# Reshaping a Small Helical Binder on an Acetyltransferase

The target is an acetyltransferase from Gammaproteobacteria, an enzyme of the kind that moves an acetyl group onto another molecule. The binder is a 67-residue minibinder. Every structure and every verdict below is computed, judged from modelled complexes and not from any laboratory measurement.

Target: MPSSRPLRSRRSMRATSPGRRPTRVCVVKAERAPTPPTGRLALRDFEVAGDVPTAHAWLTDPHARFWGMGSNTPSETHDYFARIAASRTHEAWLGTHDDRPTFLVECYAPAADVIGRFYDVAAGDLGMHILIAPPTTRRRGFTWAVFSFVVDTIFACTAAERIVVEPDIDNTGIHRLNARAGFVVERAIDTGEKTALLSYLTRARHAQWPPSGDPS

Starting binder: MDDIRDEIEWLLDNLPRMVPFVVGDPDAYTALIEVFERLLAENDDDDPELHERLRRAIEFLRRLRDR

The starting design lays two helices, joined by a loop, against the target. On helix 1, the binder's Glu7 packs on the target's Thr172 and Gly173, Trp10 on Arg176, Ala179 and Arg180, and Leu11 on His175 and Arg176. Near the end of that helix, Arg17 packs on Trp209 and forms a salt bridge with Asp214, while Met18 packs on Ala179 and Val185 and pairs backbone to backbone with Val185.

On helix 2, Ala28 makes a backbone-to-backbone hydrogen bond with Glu186, and Ala31 packs on Arg187 and Ala188. Glu34, Val35 and Arg38 all pack on Ile169; Val35 also reaches Leu197, and Arg38 forms a salt bridge with Asp170. Glu42 sits near Asp170, negative beside negative.

This design is the first baseline. Each step makes one or more swaps on the current baseline, and a step that comes out ahead replaces it.

## Glu7Thr, Leu11Gln, Arg17Gly and Arg38Thr

Q: Assuming the variant with Glu7Thr, Leu11Gln, Arg17Gly and Arg38Thr, all on the helices, were built, would it beat the baseline at binding the target?

A: Probably not; it is predicted to fall far short, and the baseline stands. Before the swaps, Glu7 packs on Thr172 and Gly173, Leu11 on His175 and Arg176, and the two arginines hold Asp214 and Asp170 through salt bridges. Afterwards the model finds no placement it can trust, so no new contacts can be read. A likely factor is charge: neither glycine nor threonine can replace an arginine's salt bridge. The four swaps come together, so none can be singled out.

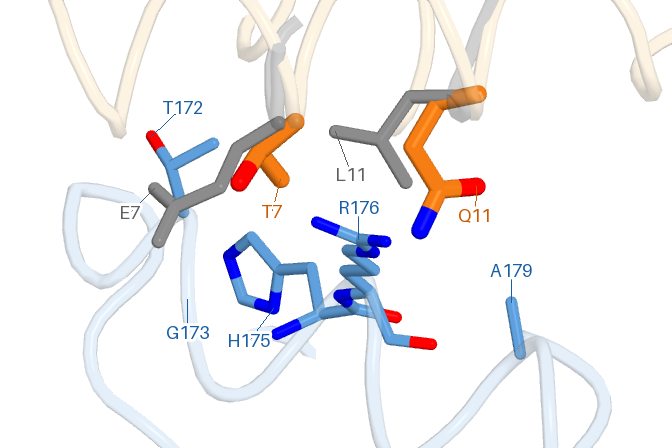
Close-up of Glu7Thr and Leu11Gln laid onto the earlier design's pose, with the old side chains gray, the new ones orange, and target residues Thr172, Gly173, His175, Arg176 and Ala179 blue. In every panel, a dashed line is a polar contact in that particular model; some don't hold up in repeat predictions, and the text doesn't count them.

## Val19Ala and Phe21Asp

Q: Should Val19Ala and Phe21Asp, both in the loop between the helices, be avoided as a pair?

A: Yes, predicted binding drops by a wide margin, and the baseline is kept. Val19 has only a marginal contact with Val184, and Ala19 has nothing lasting. Phe21 has no stable partner, whereas Asp21 gains a hydrogen bond from its backbone to Arg205. The whole pose shifts: Asp3 bonds to the backbone of Gly141, Ile4 packs on Arg176, and Asp6 forms a salt bridge with Arg140. In exchange, Trp10 leaves Arg176 and Ala179, and Leu11 leaves His175. Perhaps the new polar contacts do not repay that lost packing.

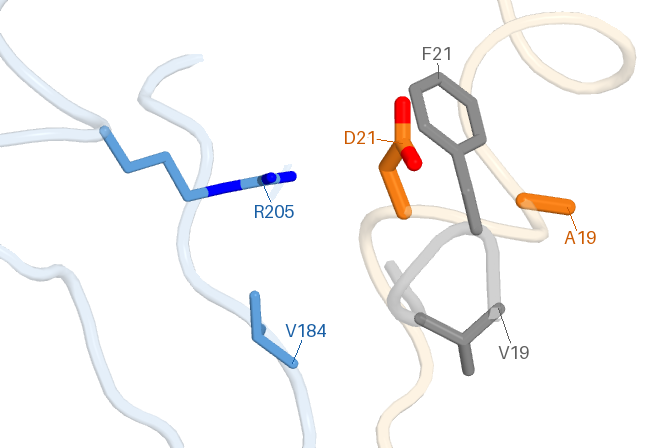
Close-up of Phe21Asp and Val19Ala, with target residues Val184 and Arg205.

## Leu11Ala, Met18Phe, Ala31Ile and Leu39Asp

Q: Is predicted binding to the target worse or better with Leu11Ala and Met18Phe on helix 1, plus Ala31Ile and Leu39Asp on helix 2?

A: Worse, and by a lot; the baseline does not change. The binder takes up a different pose. Leu11 loses His175 and Arg176, and Ala11 finds no stable replacement. Met18 gives up Ala179, Val185 and its backbone pairing, while Phe18 packs on Trp209, Pro210 and Pro211. Ile31 packs on Leu197 in place of Arg187 and Ala188. Leu39, which only grazes Thr172, becomes an Asp39 that forms a salt bridge with Arg176. Size may matter at position 11, where alanine offers less nonpolar surface than leucine, but the four effects cannot be separated.

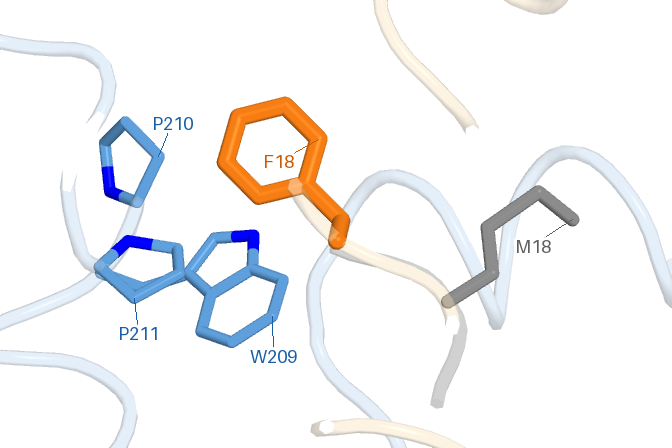
Close-up of Met18Phe, with the old binder laid onto the new pose and target residues Trp209, Pro210 and Pro211.

## Val35Leu and Glu42Arg

Q: Kindly say what you would expect Val35Leu and Glu42Arg, both on helix 2, to do to the strength of binding, if anything.

A: Probably nothing; the variant is predicted to be about level, so the swaps are not carried forward. Val35 packs on Ile169 and Leu197; Leu35 keeps Ile169 but trades Leu197 for His175. Glu42 sits near the like-charged Asp170, while the side chain of Arg42 hydrogen-bonds to that residue's backbone. One nonpolar side chain replacing another at position 35 probably leaves the packing there much the same.

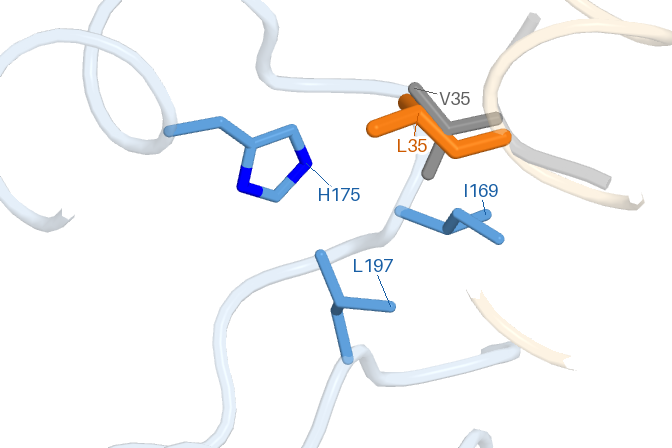
Close-up of Val35Leu, with target residues Ile169, His175 and Leu197.

## Trp10Phe and Asp25Asn

Q: Does combining Trp10Phe on helix 1 with Asp25Asn in the loop strengthen the binding of the binder to the target?

A: No, predicted binding stays about the same, and the baseline remains. Trp10 packs on Arg176, Ala179 and Arg180; here Phe10 keeps only Arg180. Asp25 has no stable contact, but the side chain of Asn25 hydrogen-bonds to the backbone of Glu186. The pose also shifts. Asp3 packs on Arg140 and bonds to the backbone of Gly141, and Ile4 packs on Arg176. Meanwhile Leu11 loses His175 and Arg176, and Met18 loses its backbone bond with Val185. Gains and losses may simply offset each other.

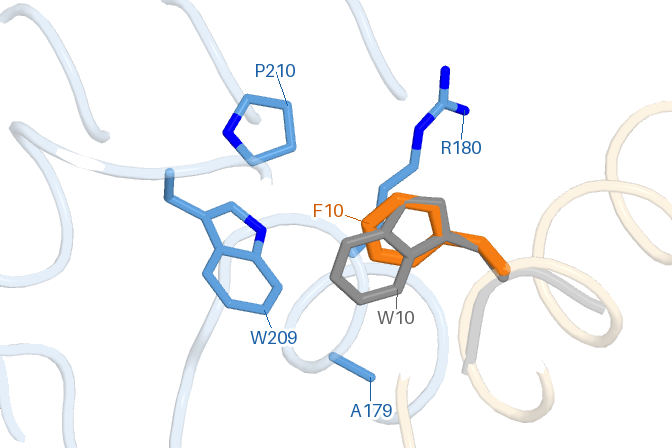
Close-up of Trp10Phe, with the old binder laid onto the new pose and target residues Ala179, Arg180, Trp209 and Pro210.

## Glu7Leu and Trp10Phe

Q: Can you tell me whether Glu7Leu and Trp10Phe, one helical turn apart on helix 1, improve or worsen binding to the target?

A: They worsen it, by a large predicted margin, and the baseline holds. Glu7 packs on Thr172 and Gly173, and Trp10 on Arg176, Ala179 and Arg180, but the variant yields no dependable pose to compare. Trp10Phe came out level in its earlier pairing, so suspicion leans towards Glu7Leu, which replaces a charged side chain with a nonpolar one. That remains an inference, because neither swap is tested alone.

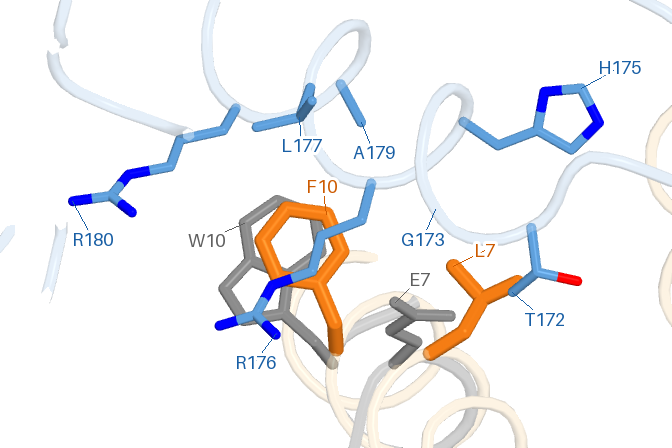
Close-up of Trp10Phe and Glu7Leu laid onto the earlier design's pose, with target residues Thr172, Gly173, His175, Arg176, Leu177, Ala179 and Arg180.

## Glu7Asp, Ala31Gly, Leu32Phe and Val35Ala

Q: Assuming the variant with Glu7Asp on helix 1 and Ala31Gly, Leu32Phe and Val35Ala on helix 2 were built, would it beat the baseline at binding the target?

A: Probably not; it is expected to fall well short, and the baseline stays. The starting contacts are Glu7 on Thr172 and Gly173, Ala31 on Arg187 and Ala188, Val35 on Ile169 and Leu197, and a glancing touch from Leu32 to Val185. The model cannot place the variant reliably. Alanine at 35 offers less nonpolar surface to Ile169 and Leu197, which may contribute, though the blame cannot be divided among four swaps.

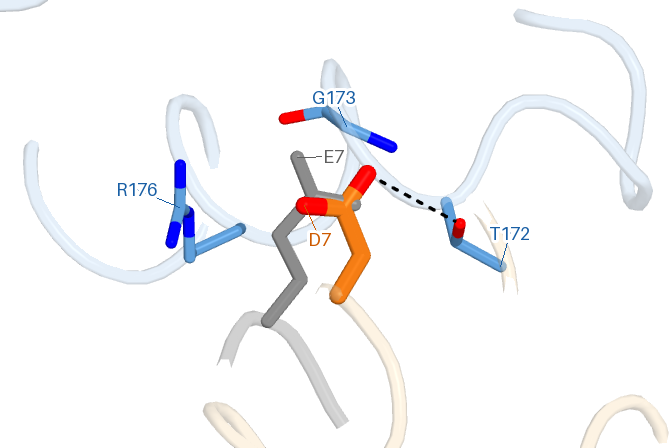
Close-up of Glu7Asp, with target residues Thr172, Gly173 and Arg176.

## Asp3Glu, Glu7Asn, Trp10Phe and Phe21Asp

Q: Should the set of Asp3Glu, Glu7Asn and Trp10Phe on helix 1, with Phe21Asp in the loop, be avoided?

A: No, it boosts predicted binding, and all four swaps carry forward as the new baseline. Asn7 keeps Thr172, gives up Gly173, and both packs on and hydrogen-bonds to Arg176. Phe10 holds all three of tryptophan's partners: Arg176, Ala179 and Arg180. Position 3 has no stable contact before or after, and Asp21 only brushes Arg205. Elsewhere, Leu32 gains Val185 while Leu11 loses Arg176. The polar Asn7 side chain's new bond to Arg176 is a plausible contributor, but the credit belongs to the group.

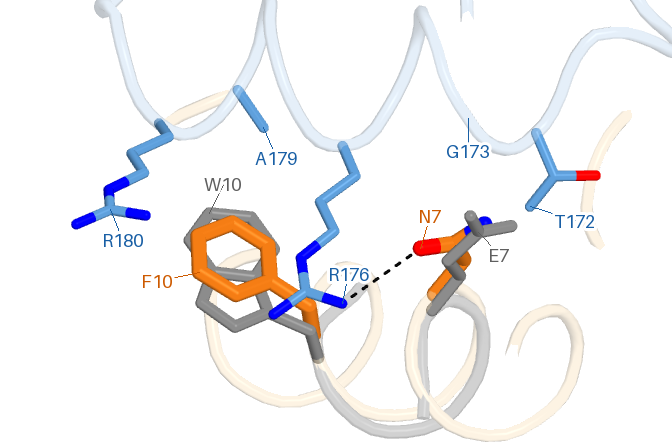
Close-up of Trp10Phe and Glu7Asn, with target residues Thr172, Gly173, Arg176, Ala179 and Arg180.

## Asp25Asn and Ala31Gly

Q: Is predicted binding to the target worse or better with Asp25Asn in the loop and Ala31Gly on helix 2?

A: Better, and both swaps join the baseline. Asp25 has no stable partner, while the side chain of Asn25 hydrogen-bonds to the backbone of Glu186. Ala31 packs on Arg187 and Ala188, whereas Gly31 has only light contact with Ile169, Ala188 and Leu197. Val35 now also packs on His175, and Leu32 lets go of Val185. Asparagine may suit this spot because it is polar without adding a negative charge near Glu186. The two swaps are not separated.

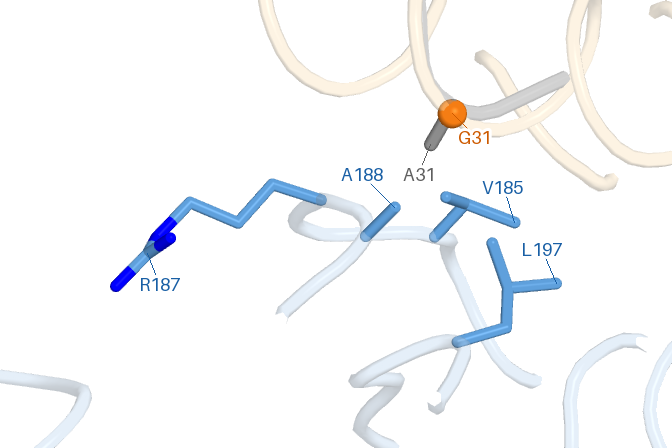
Close-up of Ala31Gly, with target residues Val185, Arg187, Ala188 and Leu197.

## Asn7Val, Arg17Trp, Ala28Arg and Glu42Tyr

Q: Kindly say what you would expect Asn7Val and Arg17Trp on helix 1, with Ala28Arg and Glu42Tyr on helix 2, to do to the strength of binding, if anything.

A: Probably weaken it greatly; the baseline is unchanged. At stake are Asn7's hydrogen bond to Arg176, Arg17's packing on Trp209 and salt bridge with Asp214, and Ala28's packing on Val185 and backbone pairing with Glu186. Glu42 merely sits near Asp170. No credible pose emerges for the variant. Tryptophan carries no positive charge to answer Asp214, which may be part of the loss.

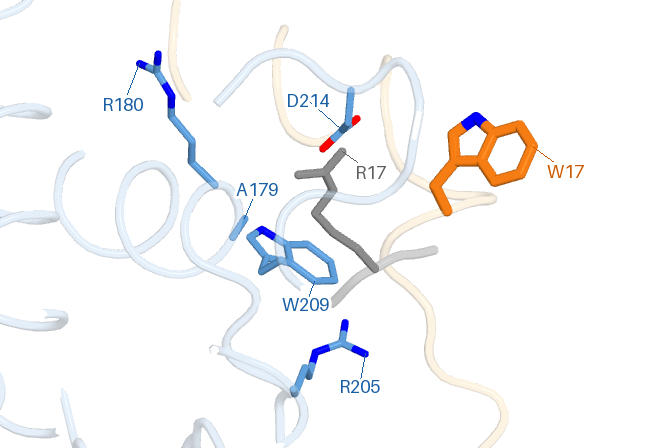
Close-up of Arg17Trp laid onto the earlier design's pose, with target residues Ala179, Arg180, Arg205, Trp209 and Asp214.

## Asp27Glu and Glu42Arg

Q: Does pairing Asp27Glu with Glu42Arg, both on helix 2, strengthen the binding of the binder to the target?

A: No, predicted binding stays about the same, and neither swap is kept. Asp27 packs on Arg187; Glu27 does too, and adds a salt bridge with it. Glu42 sits near the like-charged Asp170, while Arg42 forms a salt bridge with it. Both changes look favorable on paper, and the contacts do not explain why they bring no predicted gain.

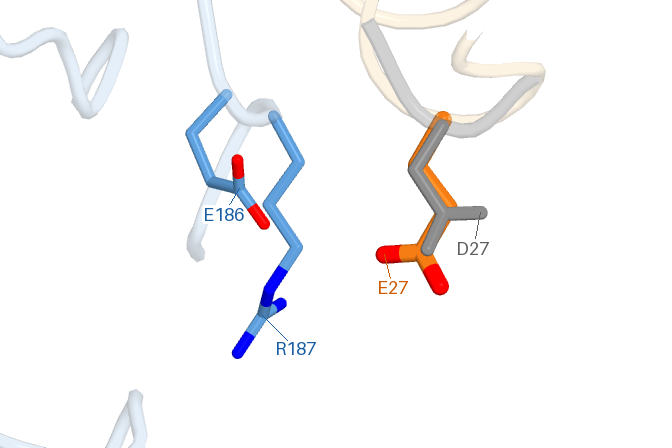
Close-up of Asp27Glu, with target residues Glu186 and Arg187.

## Glu3Gln, Leu11Tyr, Arg17Ala and Val19Met

Q: Can you tell me whether Glu3Gln, Leu11Tyr and Arg17Ala on helix 1, with Val19Met in the loop, improve or worsen binding to the target?

A: They worsen it, with a large predicted drop, so the baseline stays put. Leu11 packs on His175, and Arg17 packs on Trp209, bridges to Asp214 and bonds through its backbone to Arg205. Glu3 (near Pro2 and Arg138) and Val19 (near Val185) contribute only faint contacts. The variant has no pose worth reading. Alanine cannot supply the charge that pairs with Asp214, a likely but unisolated cause.

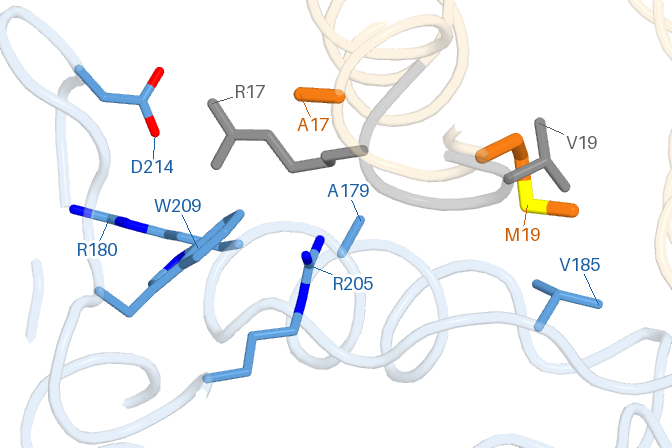
Close-up of Arg17Ala and Val19Met laid onto the earlier design's pose, with target residues Ala179, Arg180, Val185, Arg205, Trp209 and Asp214.

## Ile8Phe and Glu42Arg

Q: Assuming the variant with Ile8Phe on helix 1 and Glu42Arg on helix 2 were built, would it beat the baseline at binding the target?

A: Probably not; it is predicted to fall far short, and the baseline remains. Ile8 lightly touches Thr172, and Phe8 has no stable contact. Arg42 makes only slight contact with Asp170 and Thr172, while Arg38 gains a hydrogen bond to Thr195. Glu42Arg came out level in two earlier pairings, so the bulkier Phe8 is the likelier culprit, though the contacts do not show how it would do such harm.

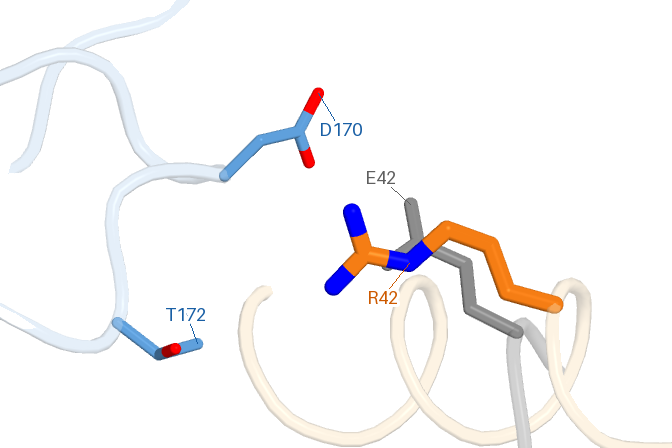
Close-up of Glu42Arg, with target residues Asp170 and Thr172.

## Asn14Gln, Asn25Arg, Ala28Glu and Leu32Asp

Q: Should the combination of Asn14Gln on helix 1, Asn25Arg in the loop, and Ala28Glu and Leu32Asp on helix 2 be avoided?

A: Yes, predicted binding drops sharply, and the baseline is retained. Asn25 bonds to the backbone of Glu186, Ala28 packs on Val185 and pairs with Glu186, Leu32 lightly touches Leu197, and Asn14 has no stable contact. The variant cannot be placed with confidence. A larger, charged side chain probably suits position 28 poorly, since the small alanine there packs against nonpolar Val185.

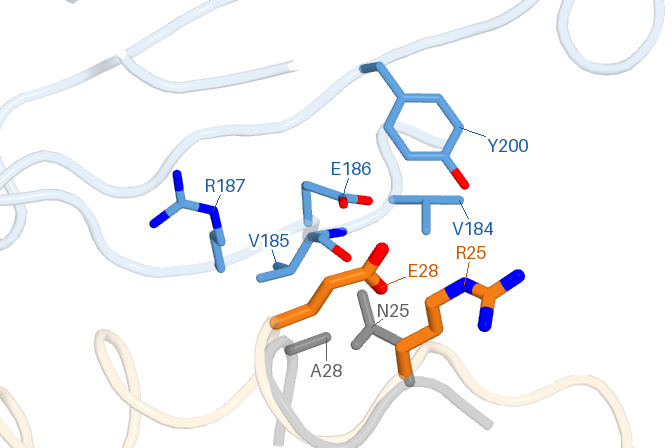
Close-up of Ala28Glu and Asn25Arg laid onto the earlier design's pose, with target residues Val184, Val185, Glu186, Arg187 and Tyr200.

## Asp6Trp, Ala28Arg, Gly31Tyr and Val35Trp

Q: Is predicted binding to the target worse or better with Asp6Trp on helix 1 and Ala28Arg, Gly31Tyr and Val35Trp on helix 2?

A: Worse, by a large margin, and the baseline is not replaced. The binder lands in a different pose. Asp6 leaves its slight contact with Arg176, and Trp6 packs on Arg100. Arg28 packs on Thr73, not Val185. Gly31's light contacts give way to Tyr31 packing on Val52, Pro74, Ser75 and His78. Val35 loses Ile169, His175 and Leu197, while Trp35 packs on Pro53 and its side chain bonds to the backbone of Ala49. Four much larger side chains may simply not fit the original site.

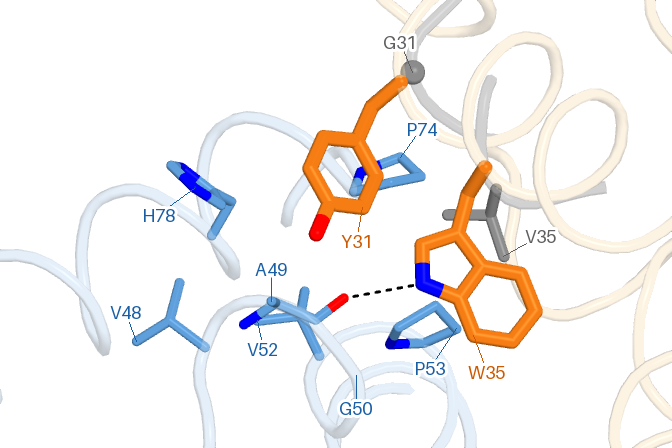
Close-up of Gly31Tyr and Val35Trp, with the old binder laid onto the new pose and target residues Val48, Ala49, Gly50, Val52, Pro53, Pro74 and His78.

## The design that stands

The best design overall is the baseline set by Asp25Asn and Ala31Gly, which also carries Asp3Glu, Glu7Asn, Trp10Phe and Phe21Asp. It is predicted to bind far better than the starting design, with a confidently modelled interface.

Final binder: MDEIRDNIEFLLDNLPRMVPDVVGNPDAYTGLIEVFERLLAENDDDDPELHERLRRAIEFLRRLRDR

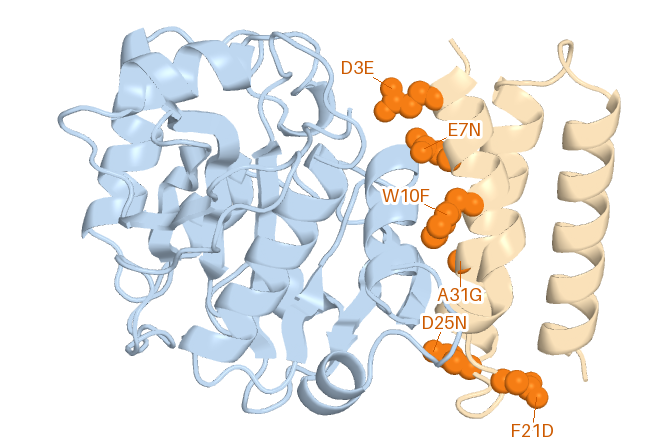
The whole final complex, with the target pale blue, the binder pale orange, and the side chains that differ from the start shown as orange spheres.

## What this target wants from a binder

On helix 1, the predictions favor a polar side chain at position 7 that can hydrogen-bond to Arg176. Asparagine belongs to a group that gains, while threonine, leucine, aspartate and valine all appear in groups that fall. Position 10 wants an aromatic residue over Arg176, Ala179 and Arg180; phenylalanine serves, although its results vary with its partners. Leucine at 11, against His175, is best left alone, since glutamine, alanine and tyrosine all sit in losing groups. So is Arg17, which answers Asp214: glycine, tryptophan and alanine fare no better there. Met18 covers Ala179 and Val185, and its one replacement, phenylalanine, comes with a changed pose.

In the loop, asparagine at 25 can reach the backbone of Glu186, and it appears in one level result and one gain. On helix 2, position 28 favors small alanine over arginine or glutamate. Position 31 seems to prefer something small, though glycine appears in both a gain and a loss. Position 35 wants a mid-sized nonpolar side chain against Ile169: valine and leucine hold up, while alanine and tryptophan occur in losing groups. Arg38 pairs with Asp170 and is worth keeping. Repairing the like-charge contact at Glu42 with arginine brings no predicted gain.

The main things to avoid are removing the arginines that meet Asp170 and Asp214, and putting bulky or charged side chains where helix 2 lies close. Most swaps were tested in groups, so these are leanings drawn from predictions, and single-swap tests would sharpen them.